Side-chain changes in a nanobody against a Bacillaceae group-specific protein

A phenylalanine on a loop near the target's N-terminus is the most distinctive residue of the site examined here, on a group-specific protein from Bacillaceae. All structures and effects on binding came from computational prediction, and none was measured.

Target sequence: MKFYVASSFKNIPMVRAVTESLRAAGHRLTYDWTQNERASTAKDLERIGQDEKRAILEADVVIVLLPGGKGTHVELGIALAWEKSIYLYSKVPLSLNDSTTFYHLPEIRHITGGLDEFLLLINNHYTYQEASYEQH

Starting nanobody sequence: QVQLVESGGGLVQAGGSLRLSCTASGRTFSLAATAWFRQAPGKEREFLATVVLDDDSTYYMDSVKGRFTISRDKGKNTVYLQMDSLKPEDTAVYYCTAGEADSHYWDYWGQGTQVTVSS

Residues are numbered sequentially along each chain, without an antibody numbering scheme. In the starting model, that phenylalanine, target Phe9, lay against Ala32 of the binder's CDR1 and Trp106 of its CDR3. CDR2 covered the target helix bearing Pro13 and Arg16, while framework Arg45 formed a salt bridge with target Glu37. Each design was built from the best design so far and compared with it.

Design 1 introduced E100Y in CDR3, and predicted affinity rose. Both glutamate and tyrosine only grazed target Phe9, so direct contact did not explain the gain. Elsewhere, binder Phe47 shifted from target Gln35 to Arg16, and binder Tyr59 reached target Ala17, suggesting a small adjustment of the whole interface. The change was carried forward.

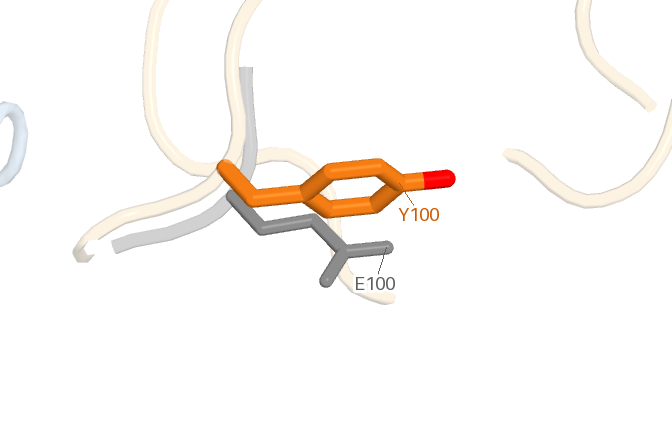
E100Y, with the old side chain gray and the new one orange; target residues, blue in the close-ups, are too distant to appear here. Each close-up shows one of several predicted models, with close polar atoms joined by dashes; the text goes by what most predictions agree on, which may be fewer bonds.

Design 2 combined G99V/D107Y in CDR3, and the modelled interaction became much weaker. Valine pressed against target Phe9, which glycine had only brushed, but binder Ala32 lost contact with that ring. Position 107 remained marginal to target Arg38. The branched valine may have crowded Phe9, although the two changes were not separated.

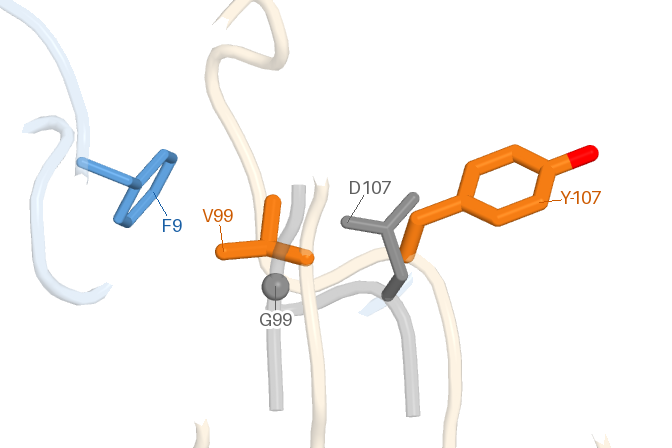
G99V/D107Y, shown with target Phe9.

Design 3, A33S in CDR1, was predicted to diminish binding sharply. Alanine had lain just within reach of target Phe9 and Ile12, whereas serine formed a hydrogen bond to the Phe9 backbone. That bond may not have repaid the cost of removing water from a hydroxyl in such nonpolar surroundings.

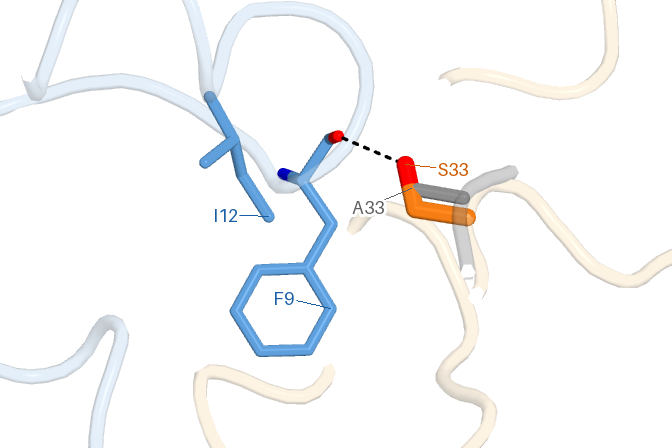
A33S beside target Phe9 and Ile12.

Design 4 paired T58I in CDR2 with Y100L in CDR3, and predicted affinity fell. Old and new side chains alike only skimmed target Pro13 and Phe9, respectively. Binder Tyr59 lost the contact with target Ala17 that had appeared with Tyr100, but neither change could be singled out.

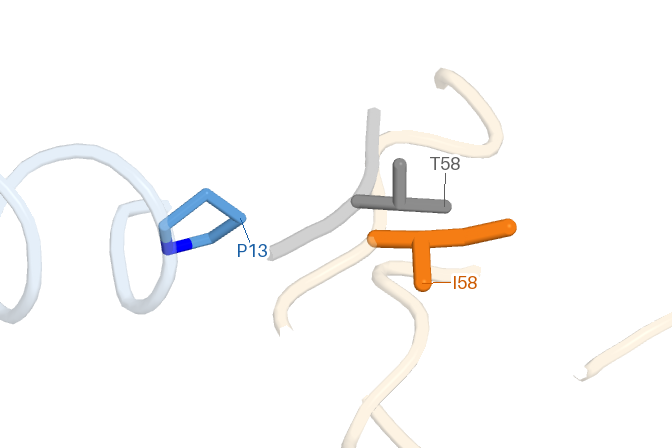
T58I near target Pro13.

Design 5 made the CDR2 change V52T, and the modelled interaction grew stronger. Valine had contacted target Lys10 and Pro13, while threonine retained only Pro13. Its neighbours made new contacts: binder Ala32 with target Lys10, Ala33 with Phe9, and Thr50 with Pro13. Replacing a methyl with a hydroxyl perhaps let the loops settle closer. This became the best design so far.

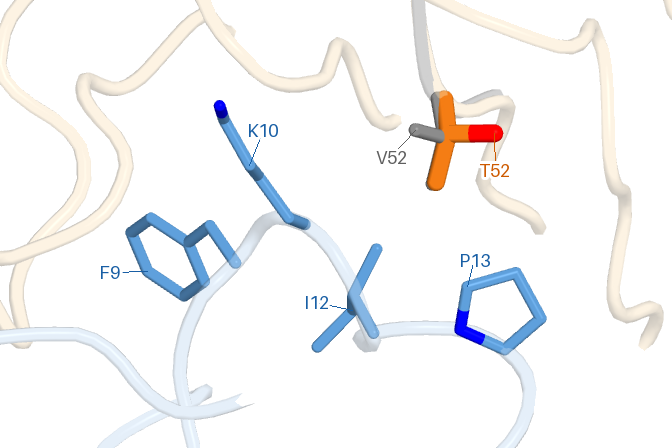
V52T with target Phe9, Lys10, Ile12 and Pro13.

For design 6, Y59R/Y108H in CDR2 and CDR3, predicted affinity was far lower. Tyr59 had lain along target Pro13, Arg16, Ala17 and Glu20. Arginine formed a salt bridge with Glu20 but lost Arg16, whose like charge may have repelled it. His108 also gave up a faint contact with target Arg38, so the cause remained ambiguous.

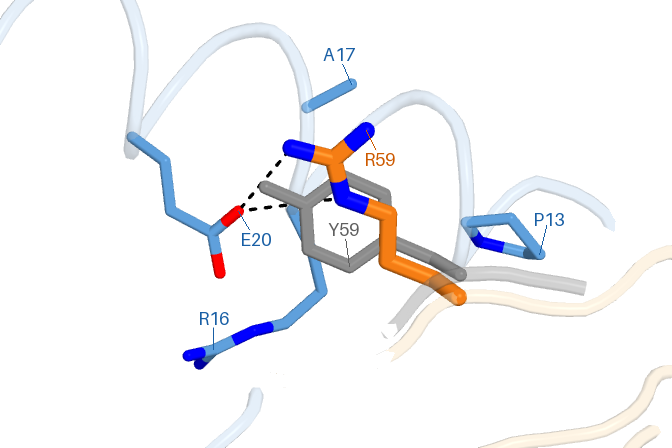
Y59R facing target Pro13, Arg16, Ala17 and Glu20.

Design 7, Y100E/D107A in CDR3, was expected to hurt binding. It reversed the first change, and the contacts with target Arg16 and Ala17 gained then disappeared. Position 107 also lost its backbone hydrogen bond to target Arg38. The reversion alone could plausibly account for the decline.

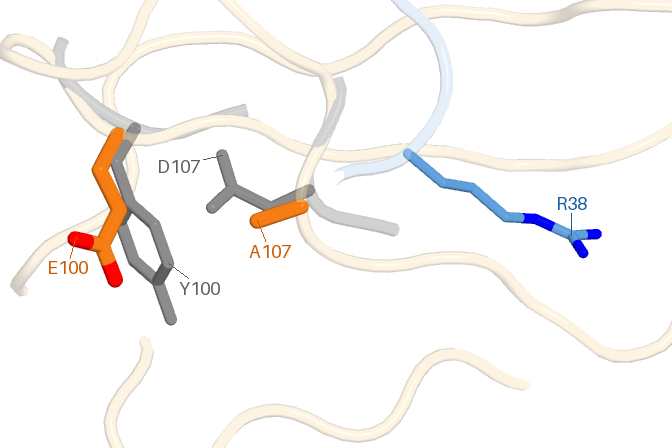
Y100E/D107A, shown with target Arg38.

With D102R in CDR3, design 8 had a weaker modelled interaction. Aspartate had rested against target Gly69 and Lys70 and hydrogen-bonded to the Lys70 backbone. Arginine made no lasting contact, probably because a long, positive side chain could not replace a short hydrogen-bond acceptor beside a lysine.

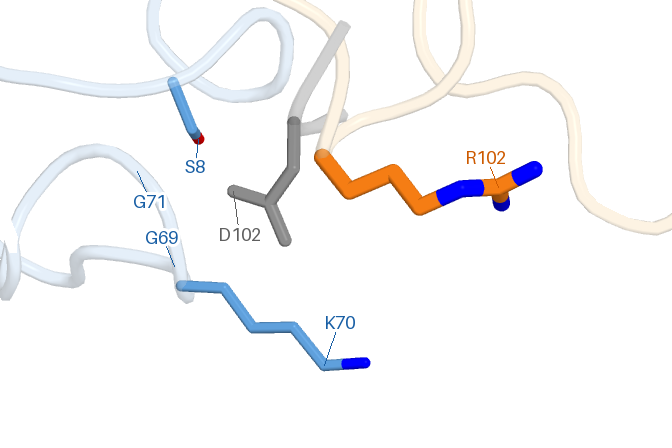
D102R near target Ser8, Gly69, Lys70 and Gly71.

Design 9 carried W106L in CDR3, and predicted affinity dropped steeply. Tryptophan had spanned target Phe9 and Ile12 and donated a hydrogen bond to the Thr34 backbone. Leucine kept Phe9 and the main-chain bonds to target Asn36 and Arg38, but lost Ile12 and Thr34. The indole's breadth and its NH group both appeared to matter.

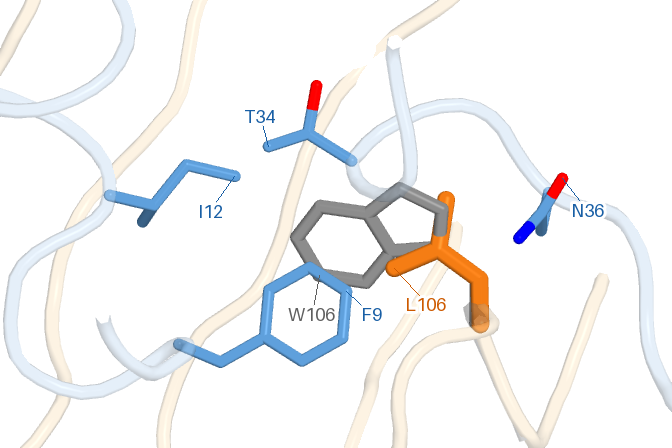
W106L with target Phe9, Ile12, Thr34 and Asn36.

In design 10, T50S/Y105F in CDR2 and CDR3 was predicted to diminish binding greatly. Threonine had fitted against target Ile12 and Pro13, whereas serine, a methyl group smaller, only grazed Ile12. Phe105 kept the tyrosine's contacts with target Asn36, Ala39, Leu45 and Ile48 but lost Arg38. Either loss could have contributed.

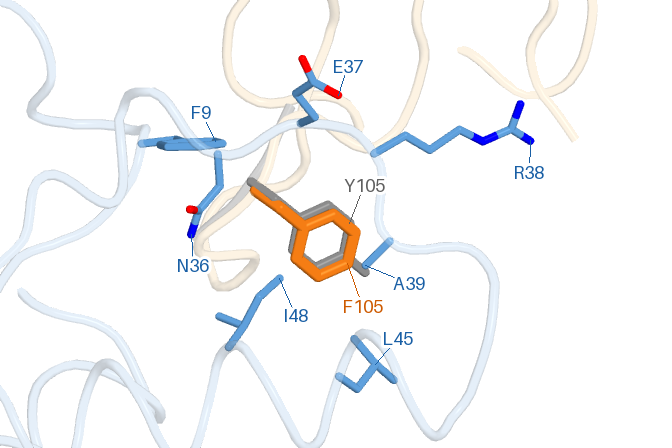
Y105F among target residues including Asn36, Arg38, Leu45 and Ile48.

Design 11 joined D54G in CDR2 to Y105R in CDR3, and predicted affinity was lower. Neither residue at position 54 consistently reached the target. Arg105 covered much the same surface as tyrosine, gaining target Glu37 and losing Ile48. A charge near target Arg38 or a more flexible CDR2 might have been responsible.

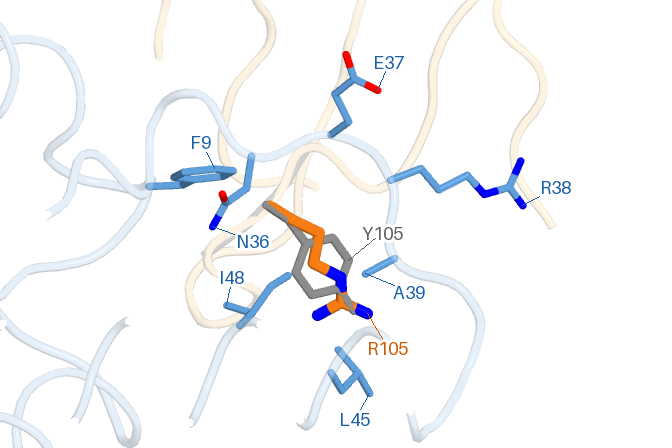
Y105R among target residues including Glu37, Arg38, Leu45 and Ile48.

Design 12 brought together Y59W in CDR2 and G99A in CDR3, and was predicted to boost binding. Tryptophan lay across target Pro13, Arg16 and Ala17, giving up Glu20. The alanine methyl made firm contact with target Phe9, and binder Phe47 gained target Thr34 and Gln35. A broader ring and a filled gap were both plausible benefits, and both changes were carried forward.

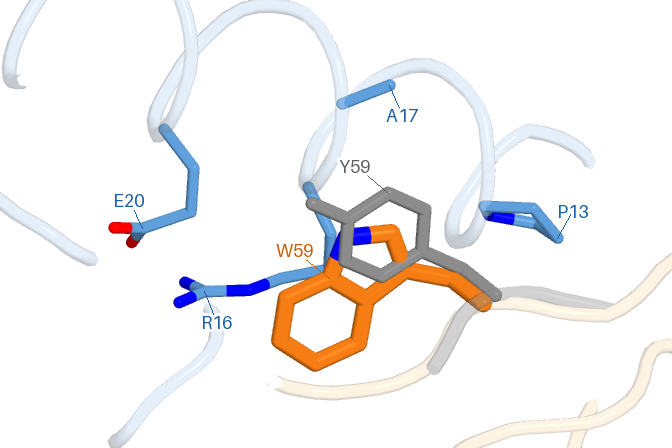
Y59W facing target Pro13, Arg16, Ala17 and Glu20.

Design 13 tested A33L in CDR1, and the modelled interaction weakened markedly. Leucine added target Ile12 to alanine's contact with Phe9, but binder Ala32 lost Phe9, and Phe47 lost target Ile12 and Thr34. Together with the serine result, this suggested room for only a small, nonpolar side chain.

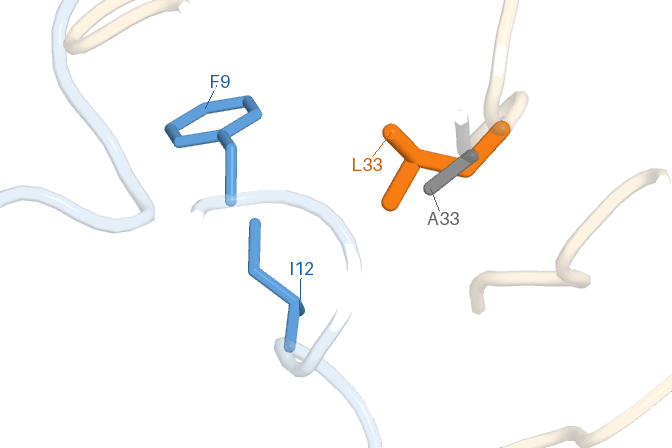
A33L beside target Phe9 and Ile12.

Design 14, Y105G in CDR3, left predicted affinity essentially unchanged and was not adopted. Glycine gave up the tyrosine's contacts with target Arg38, Ala39, Leu45 and Ile48. Binder His104 reached Leu45 but lost its hydrogen bond to target Glu52. The contacts did not explain this tolerance, which hinted that the partner changes mattered in designs 10 and 11.

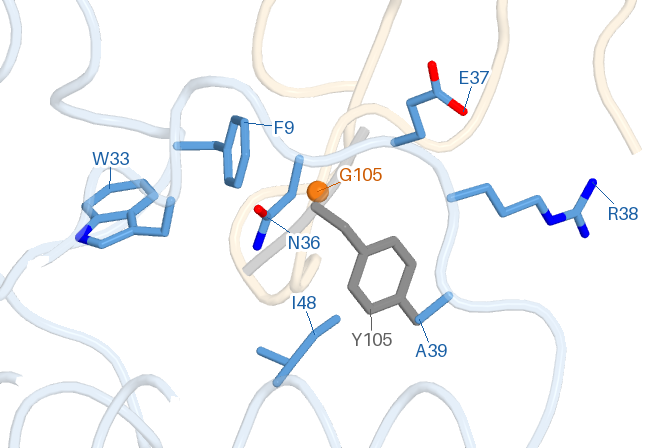
Y105G among target residues including Asn36, Arg38, Ala39 and Ile48.

With T52I in CDR2, design 15 had much lower predicted affinity. Isoleucine added target Lys10 to threonine's contact with Pro13, and binder Asp54 formed a salt bridge with Lys10. However, binder Ala32 lost target Phe9, and Phe47 lost Ile12 and Thr34. Like valine, this nonpolar side chain may have held neighbouring residues away from the target.

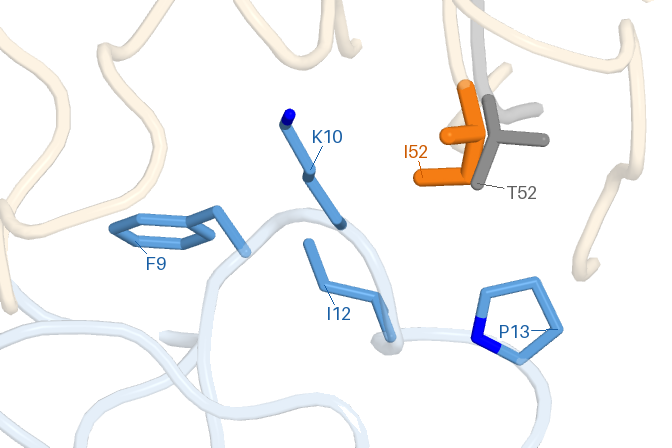
T52I with target Phe9, Lys10, Ile12 and Pro13.

Design 16 introduced A101V in CDR3, and the modelled interaction stayed about as strong. Both residues contacted target Lys10 and made a main-chain hydrogen bond with Phe9, so the position seemed to act mostly through its backbone. Alanine was retained.

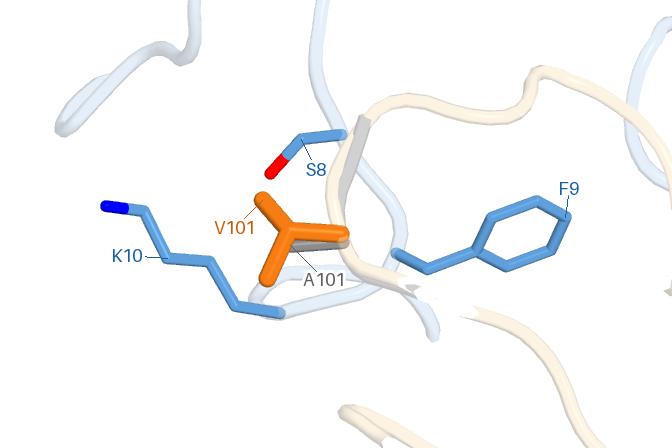
A101V near target Ser8, Phe9 and Lys10.

Design 17, S57I/A99L in CDR2 and CDR3, was expected to hurt binding badly. Serine had contacted target Pro13 and alanine Phe9, but the new complex could not be modelled reliably enough to assign contacts. Crowding at position 99 would agree with design 2, although Ile57 could not be excluded.

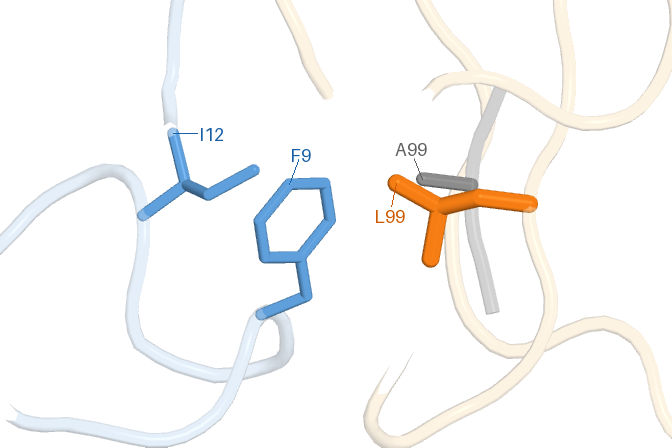
A99L with target Phe9 and Ile12.

Design 18 made the CDR3 change W106S, and predicted affinity fell sharply. Serine lost tryptophan's contact with target Phe9 and its hydrogen bond to Thr34, leaving main-chain bonds to target Asn36 and Glu37. Binder Asp107 also lost its bond to target Arg38. As with leucine, backbone pairing apparently could not make up for the indole.

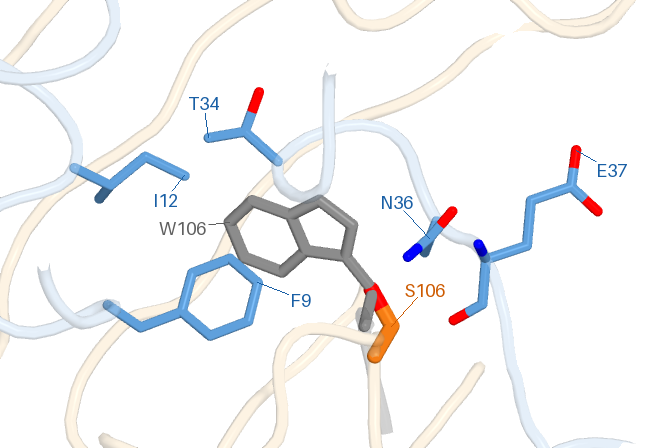
W106S with target Phe9, Ile12, Thr34, Asn36 and Glu37.

The best design overall was design 12, carrying V52T/Y59W/G99A/E100Y. Its interface was modelled with confidence, and its predicted affinity was far higher than that of the starting nanobody.

Final nanobody sequence: QVQLVESGGGLVQAGGSLRLSCTASGRTFSLAATAWFRQAPGKEREFLATVTLDDDSTWYMDSVKGRFTISRDKGKNTVYLQMDSLKPEDTAVYYCTAAYADSHYWDYWGQGTQVTVSS

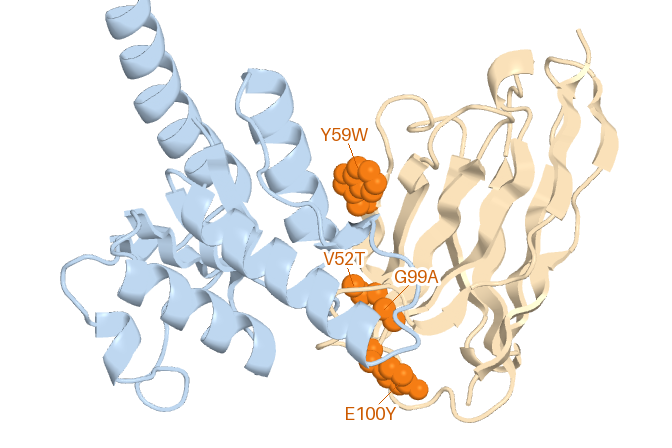
The final complex, with the target pale blue, the binder pale orange and side chains that differ from the start as orange spheres.

The predictions favored a binder that surrounded target Phe9 with small alanines at positions 33 and 99 and a tryptophan at 106, which also hydrogen-bonded to the target's Thr34 backbone. Against the target's Pro13 helix they favored threonine at binder position 52 and, on the evidence of paired changes only, threonine at 50 and a broad aromatic ring at 59. Aspartate was preferred to arginine at 102, beside target Gly69 and Lys70, and tyrosine to glutamate at 100 despite little direct contact. Binder His104, Phe47 and Arg45 also contributed contacts but were never varied, while 101 tolerated valine and 105 glycine.

The models argued against added bulk at binder positions 33 and 52 and probably 99, a hydroxyl at 33, and smaller replacements for Trp106. New salt bridges and extra contacts did not by themselves raise predicted affinity, and extra contacts often came at the expense of the close fit around target Phe9.